The target was a thioesterase from Hyphomicrobiales.

Target sequence: MTTRRPPEVRDAFRWFTGVTLRWNDLDIFGHVNNARYYEFFDSTVLGFLYVEDLGLSHGGAAMVVAENGCRFHQEIVFTDRLEMGLRVERIGTSSVRYGLAAFINGGSTAAADGHFVHVFVDPETKRPAPFSPPVRRHLETILVPTA

Starting minibinder: MAFTKDEIVEIIQSLAEEGMLSPYSADTIEAAKAEVRAADPDADVIKIAVPPNGGDPNEEHYFGFRLER

A model of the two together, with the target as the first chain:
Amino acid sequence: MTTRRPPEVRDAFRWFTGVTLRWNDLDIFGHVNNARYYEFFDSTVLGFLYVEDLGLSHGGAAMVVAENGCRFHQEIVFTDRLEMGLRVERIGTSSVRYGLAAFINGGSTAAADGHFVHVFVDPETKRPAPFSPPVRRHLETILVPTA
Amino acid sequence: MAFTKDEIVEIIQSLAEEGMLSPYSADTIEAAKAEVRAADPDADVIKIAVPPNGGDPNEEHYFGFRLER
């Protein structure tokens, strides 16, 4: 049994975007539903990818979410101001692992953190395919070297 | 996009080879592939929960794919 890792901190992330909470993000106890965190992760990654026209959604291969995880540290309520942080942790030939965290109210310690693994898939063959150079370069702009 | 079971297993293997699944043991990865092959062939989605990394009870991990009939 290993010691629980501390929550991620803001300085560990490279790209940030605000999220507006809606009442339907909340459970009956007034807290953000756990499933909504994965939707925040997804929207954050897509927002980063569509900062530029990289051809990912117009006749190109698809980015498919294959694996993900989330740690829940602190409940988020409707009145919190939510900001998502993003980094790239590893870039492969056809896949990429992102780190993500939810920060509230200008705080530096994550209320939730986790990861997404995307695989770039050729829509004709449905097999992993290499990132194009523009896509790879875009991912590299927020790459954080890790062990 | 929806995948056959064989395509999903190939994707999981490719991710493992690229180091994307390094927190998981080889036994965990092979168990996930076996669970894909055992999934209900009529299901719309496959969601496979995996053990929390490092034993954190407040942590969720899963594979998720849309299944092609």
């Amino acid at each position: 049994m290993t010691t629980r890792r501390p929550p991620e901190v803001r300085d560990a992330f490279r790209w940030f975007t605000g999220v507006t909470l809606r009442w339907n993000d909340l459970d009956i106890f007034g807290h953000v539903n756990n499933a909504r965190y994965y939707e925040f992760f997804d929207s954050t990654v897509l927002g980063f990818l569509y900062v530029e026209d990289l051809g990912l959604s117009h006749g190109g291969a698809a980015m498919v979410v294959a694996e993900n995880g989330c740690r829940f540290h602190q409940e988020i309520v409707f009145t919190d101001r939510l900001e998502m942080g993003l980094r790239v942790e590893r870039i492969g030939t056809s896949s990429v692992r992102y780190g993500l965290a939810a920060f509230i109210n200008g705080g530096s310690t994550a209320a939730a953190d986790g990861h997404f693994v995307h695989v770039f898939v050729d829509p004709e063959t449905k097999r992993p395919a290499p990132f194009s150079p523009p896509v790879r370069r875009h991912l590299e702009t927020i790459l954080v070297p890790t062990a | 996009m929806a995948f056959t079971k064989d395509e999903i297993v190939e994707i999981i293997q490719s991710l493992a080879e690229e180091g994307m699944l390094s927190p998981y043991s080889a036994d965990t990865i092979e168990a996930a592939k076996a669970e894909v092959r055992a999934a209900d062939p009529d299901a719309d989605v496959i969601k496979i929960a995996v053990p929390p990394n490092g034993g954190d009870p407040n942590e969720e991990h899963y594979f998720g794919f849309r299944l092609e009939r």

All structures and effects were computed predictions; nothing was measured in the laboratory.

Step 1 introduced S14Y/M20L/P23A/F65E into the binder. M20 lay against target R90, I91, S95–R97 and V117, and F65 against target A66; S14 and P23 grazed target P128 and R97, respectively. The variant looked like a far worse binder in prediction than its parent, the starting design. Y14 gained a hydrogen bond to target S94, but L20 lost target I91 and V96, and E65 placed a charge beside hydrophobic target V64. Either could have outweighed the gain.

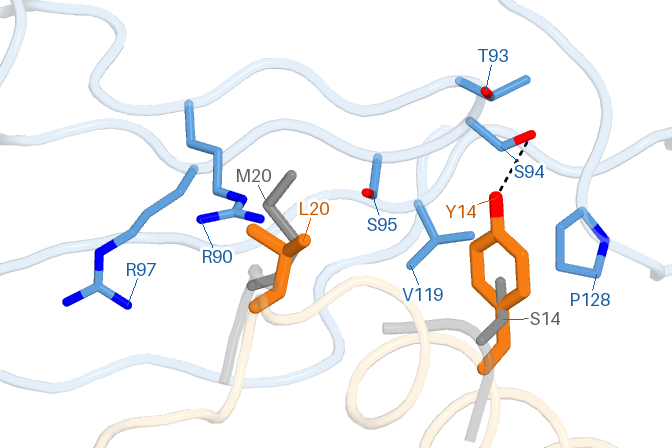
M20L and S14Y (old side chains gray, new orange) with target residues (blue) including R90, S94, R97 and P128. Dashes in these pictures mark polar contacts in a single prediction; the discussion ignores those that don't recur across predictions.

Step 2 tested E60Q/G64T in the binder's second strand. The backbones of E60 and G64 paired with target C70 and A66, and E60 also contacted target Y38 and F72. With both installed, the design was predicted to be a superior binder and became the parent. Both backbone pairings persisted while the Y38 and F72 contacts disappeared, so contacts did not explain the gain. Threonine favors strands more than glycine does and may have steadied the pairing.

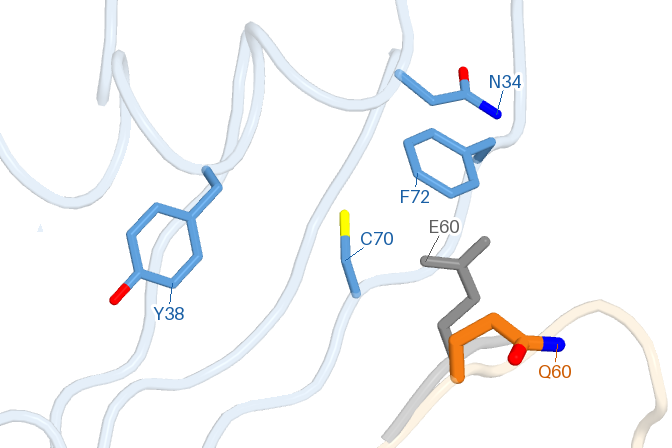
E60Q with target Y38, C70 and F72.

Step 3 made E18R/L21R. Helix residue E18 hydrogen-bonded to the target T93–S95 backbone, and L21 brushed target E67. The variant's predicted grip was far looser than before. No reliable binding position emerged, plausibly because arginine cannot replace a carboxylate as an acceptor for backbone amides.

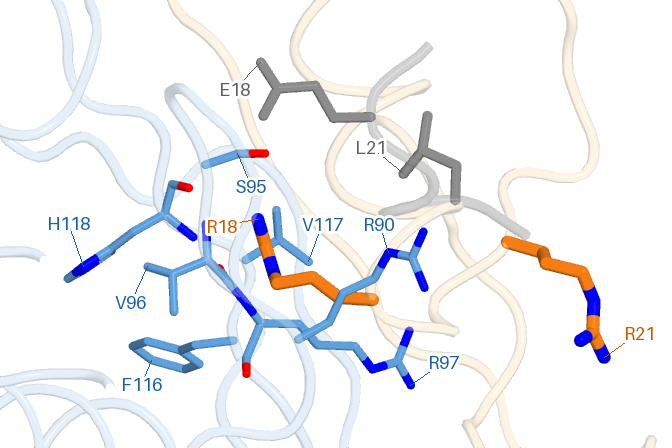
E18R and L21R, overlaid on the parent's pose, with target R90, S95, R97 and V117.

Step 4 combined M1Q/F63Y. The binder's M1 rested on target V121, P123 and K126, and strand residue F63 on target E67. After these mutations, a large loss in affinity was predicted. Y63 kept its contact, whereas Q1 scarcely reached the target, suggesting a cost from lost nonpolar packing.

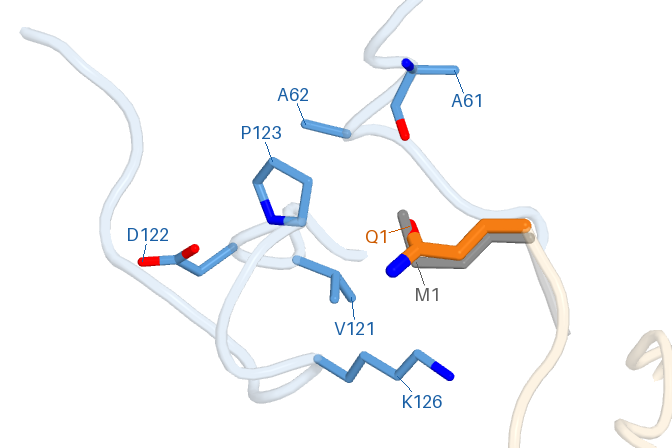
M1Q with target V121, P123 and K126.

Step 5 tested S14Q/E59D, at helix and strand positions touching target P128 and R71, respectively. Next to the parent, the variant was predicted to bind about equally well, and it was not retained. Both new residues kept those contacts, consistent with some tolerance for similar polar side chains.

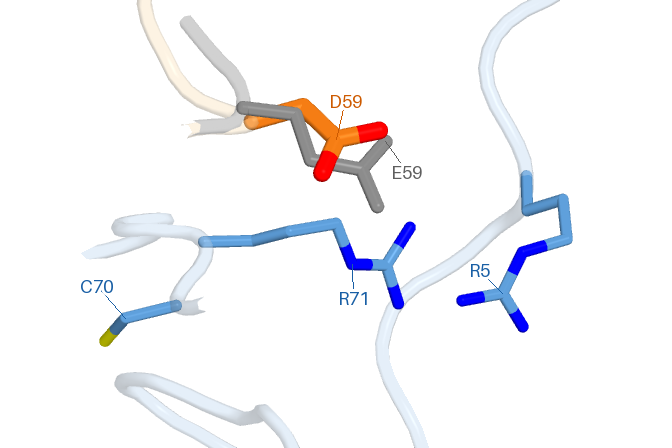
E59D with target R5, C70 and R71.

Step 6 introduced F3Y/E7H/E59V/F63N. Binder F3 sat against target V64, V121 and K126, E7 formed a salt bridge with that lysine, and E59 and F63 touched target R71 and E67. The computed effect was to reduce binding sharply. Y3 lost target V64, H7 lacked the salt bridge, and strand pairing with target N68 and C70 disappeared, so the damage was probably spread over several sites.

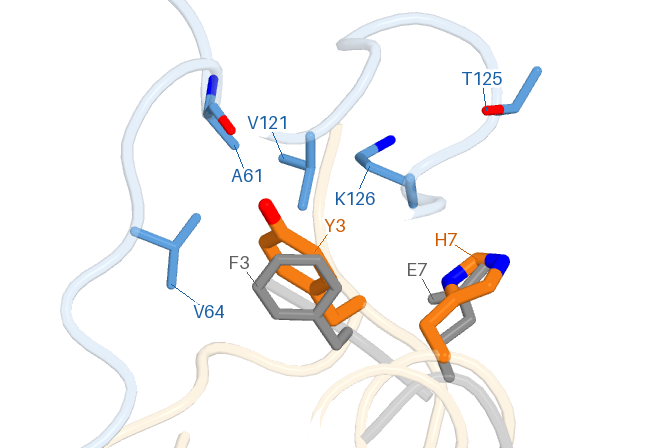
F3Y and E7H with target V64, V121 and K126.

Step 7 made F3V/E10D/L15R/Y62F. Binder F3 occupied the target V64/V121 patch, E10 formed a salt bridge with target R127, L15 touched target V117, and Y62 paired with the target N68 backbone. In prediction, this looked like a much worse binder than the parent. It could not be placed reliably on the target; a charged arginine facing target V117 was one plausible cause.

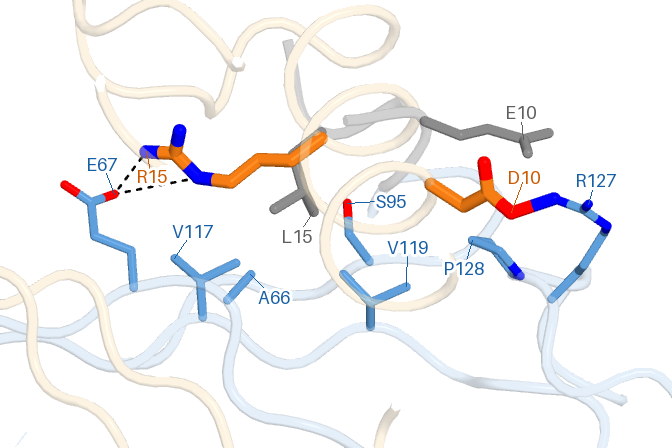
L15R and E10D with target V117, V119 and R127.

Step 8 combined M20E/Q60E. Binder M20 filled the site between target R90, V96 and V117, while Q60 paired with target C70. With these installed, the design was expected to prove a far inferior binder. E60 regained its original contacts, but E20 gave up most of the methionine's packing for hydrogen bonds, and binder E18 lost its bond to target T93. The site appeared to suit a long nonpolar chain better.

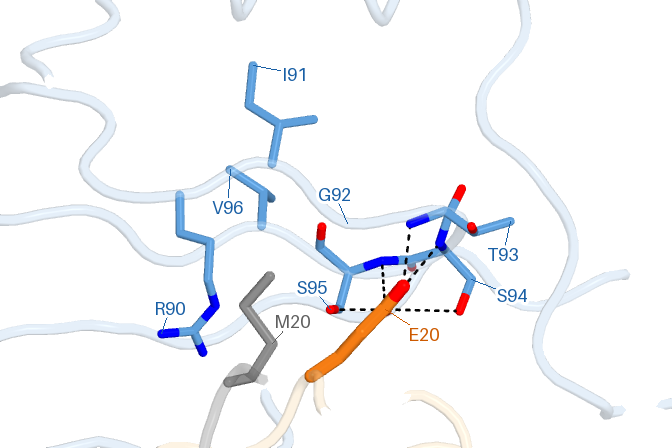
M20E with target R90, I91, S95 and V96.

Step 9 tested M1I/L15I/P23E/F63W. Binder M1 touched target V121, P123 and K126; L15 and F63 met target V117 and E67, and P23 grazed target R97. The modelled grip was looser than before. E23 formed a salt bridge with target R97 and I15 broadened its packing, but I1 lost target V121 and K126. That loss, or the bulk of W63, may have offset the additions.

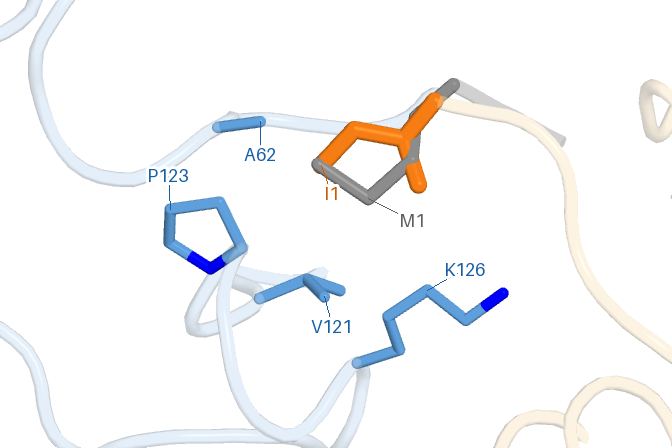
M1I with target A62, V121, P123 and K126.

Step 10 introduced F3L/N58Y/Q60S/F63H. Binder F3 covered target V64 and V121, N58 made only glancing contacts, and Q60 and F63 met target C70 and E67. After these changes, affinity was predicted to fall steeply. Y58 touched target R4, but L3 reached neither valine and binder T64 lost its pairing with target A66, both likely costs.

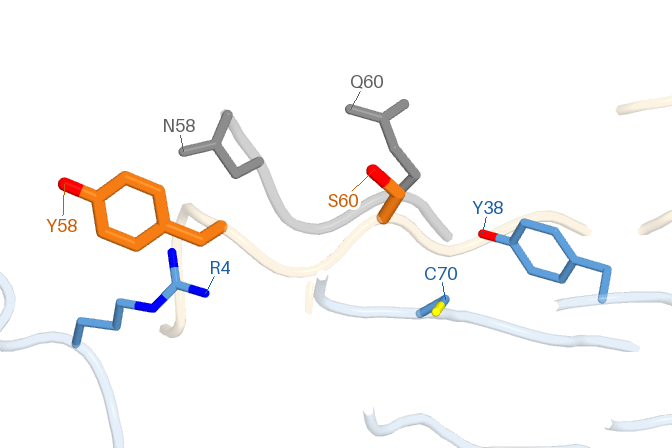
Q60S and N58Y with target R4, Y38 and C70.

Step 11 made M1A/E18K, replacing the methionine beside target P123 and the glutamate bonded to target T93–S95. Next to the parent, the variant was predicted to bind far worse. No dependable complex was obtained. As in step 3, a positive charge at binder position 18 was suspect, although neither step isolated it.

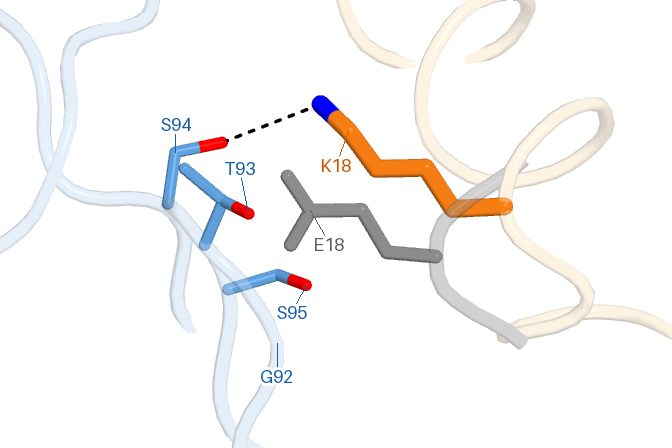
E18K with target G92, T93, S94 and S95.

Step 12 tested P23Q/P51R/D56E/Y62F. In the binder's loops, P23 grazed target R97, P51 had no stable contact, and D56 formed a salt bridge with target R4; strand residue Y62 paired with target N68. The predicted effect was to boost binding, and this variant became the parent. Q23 hydrogen-bonded to target E67 and R97, while E56 bonded to the target R5 backbone and moved its salt bridge to target R71. R51 and F62 added no contacts, so the longer reach of Q23 and E56 offered the likeliest explanation.

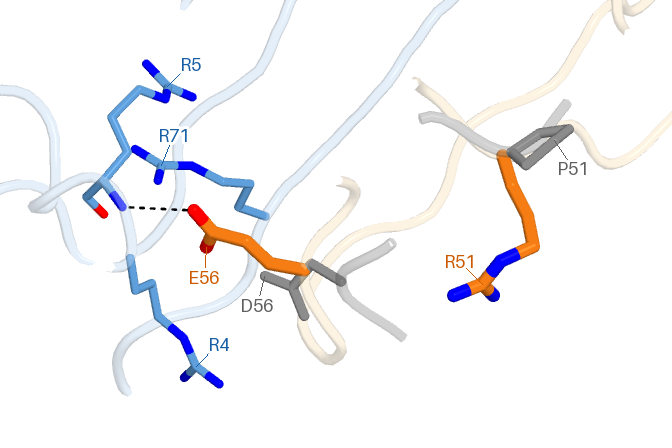
D56E and P51R with target R4, R5 and R71.

Step 13 combined F62Y/F63L, at strand residues contacting target N68 and E67. The variant looked neither better nor worse in predicted binding, and the parent was kept. Both contacts survived, although binder M20 and Q23 lost hydrogen bonds to target R97. Apparently position 62 accepted either ring, and position 63 did not require one.

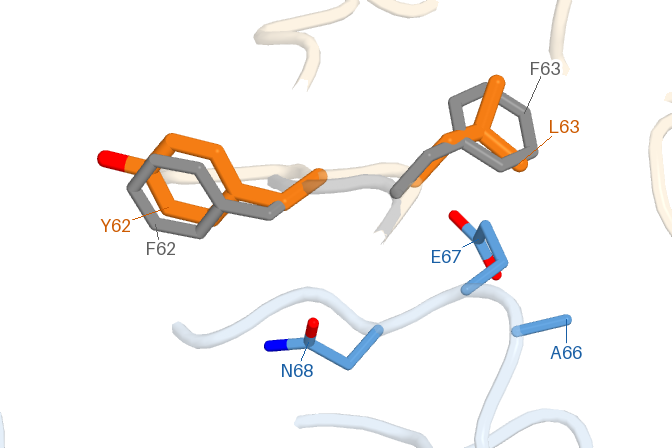
F62Y and F63L with target A66, E67 and N68.

Step 14 introduced M20H/Q60F. Binder M20 lay against target R90, I91, S95–R97 and V117, and Q60 paired with target C70. With both installed, the design was predicted to be an inferior binder. F60 added packing with target F72, and H20 hydrogen-bonded to target S95 but no longer packed against target I91 or R97. A rigid polar ring may have fitted less well than flexible methionine.

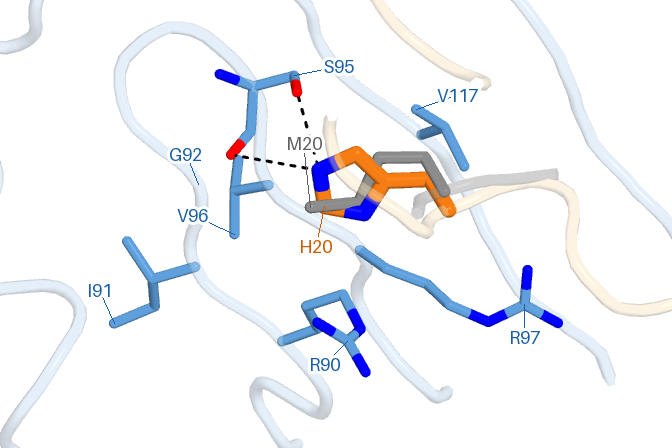
M20H with target I91, S95, R97 and V117.

Step 15 made E10D/L21I/E56M/F65Y. Binder E10 and E56 formed salt bridges with target R127 and R71, while L21 and F65 touched target E67 and A66. The computed grip was much looser than before. D10 kept its bridge, but M56 had no stable contact, and Y65 bonded to the target A66 backbone as binder T64 lost its bond there. Lost charge pairing and a disturbed strand were both plausible causes.

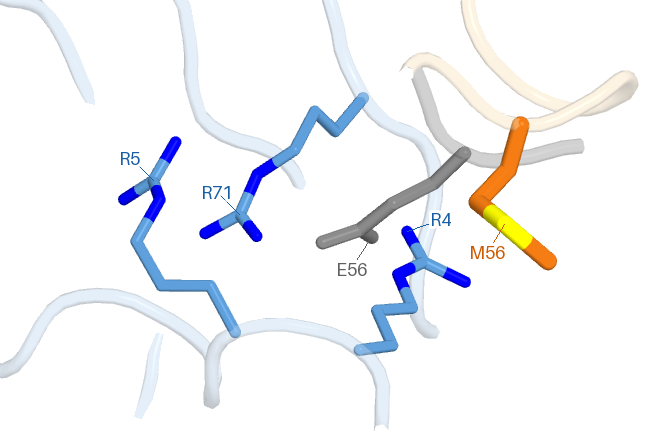
E56M with target R4, R5 and R71.

Step 16 tested F3W/F63G. Binder F3 contacted target V64, V121 and K126, and F63 lay on target E67. After these mutations, the binder was expected to show a large loss in affinity. W3 kept the same partners, but G63 lost its packing, and binder H61 and G63 now paired with target N68 and A66. Flexible glycine may have let the strand slip.

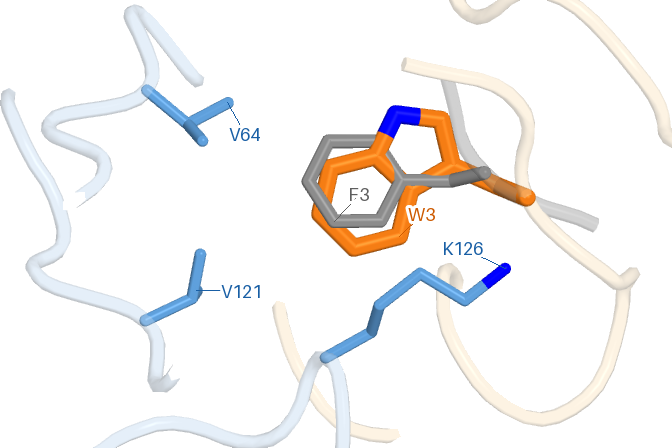
F3W with target V64, V121 and K126.

Step 17 combined E10V/F63W, replacing the salt-bridge partner of target R127 and the ring against target E67. Next to the parent, the variant was predicted to bind worse. W63 kept its contact, but V10 only skimmed the target, and hydrogen bonds to target R97 disappeared. The missing salt bridge probably contributed.

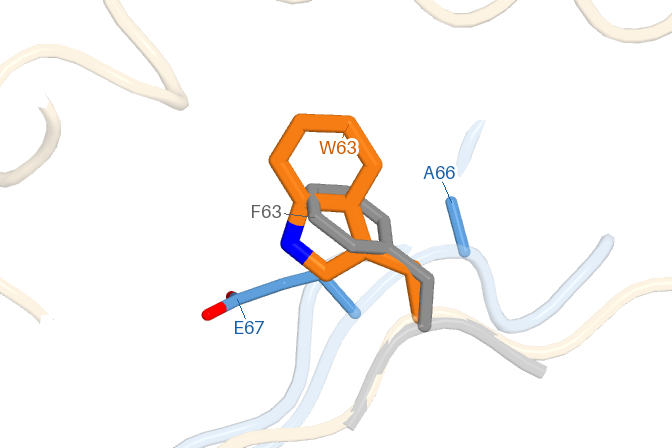
F63W with target A66 and E67.

The best design came from step 12 and carried P23Q/P51R/D56E/Q60 alongside the other strand changes, giving the full set P23Q/P51R/D56E/E60Q/Y62F/G64T. It was predicted to bind far better than the starting design, with a confidently modelled interface.

Final sequence: MAFTKDEIVEIIQSLAEEGMLSQYSADTIEAAKAEVRAADPDADVIKIAVRPNGGEPNEQHFFTFRLER

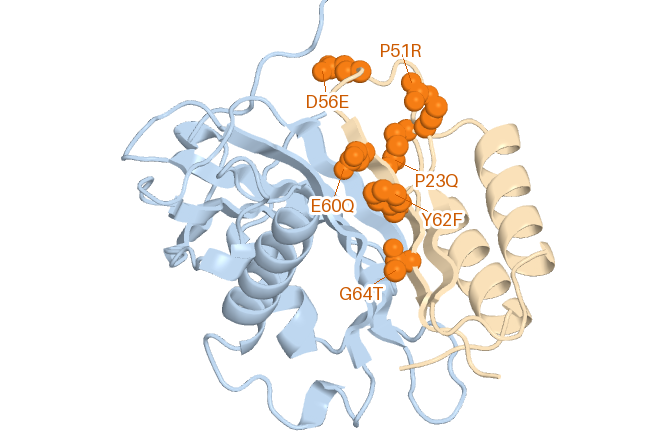
The final complex, with the target pale blue, the binder pale orange and side chains that differ from the start as orange spheres.

Overall, the predictions favored a binder strand whose positions 60, 62 and 64 paired with the backbone of target C70, N68 and A66. Alongside it, they favored nonpolar packing by binder M1 and F3 around target V121, L15 on target V117, F65 on target A66, and flexible M20 between target I91 and R97. The preferred polar groups were binder E18 at target T93–S95, acids at binder positions 10 and 56 facing target arginines, and Q23 linking target E67 and R97. Phenylalanine or tyrosine served at binder position 62, and phenylalanine or leucine at 63. Because mutations always came in groups, these individual preferences remained inferences. The predictions disfavored binders with a positive charge at 15 or 18, a replacement for M1, F3 or M20, a nonpolar residue at 10 or 56, or disrupted strand pairing.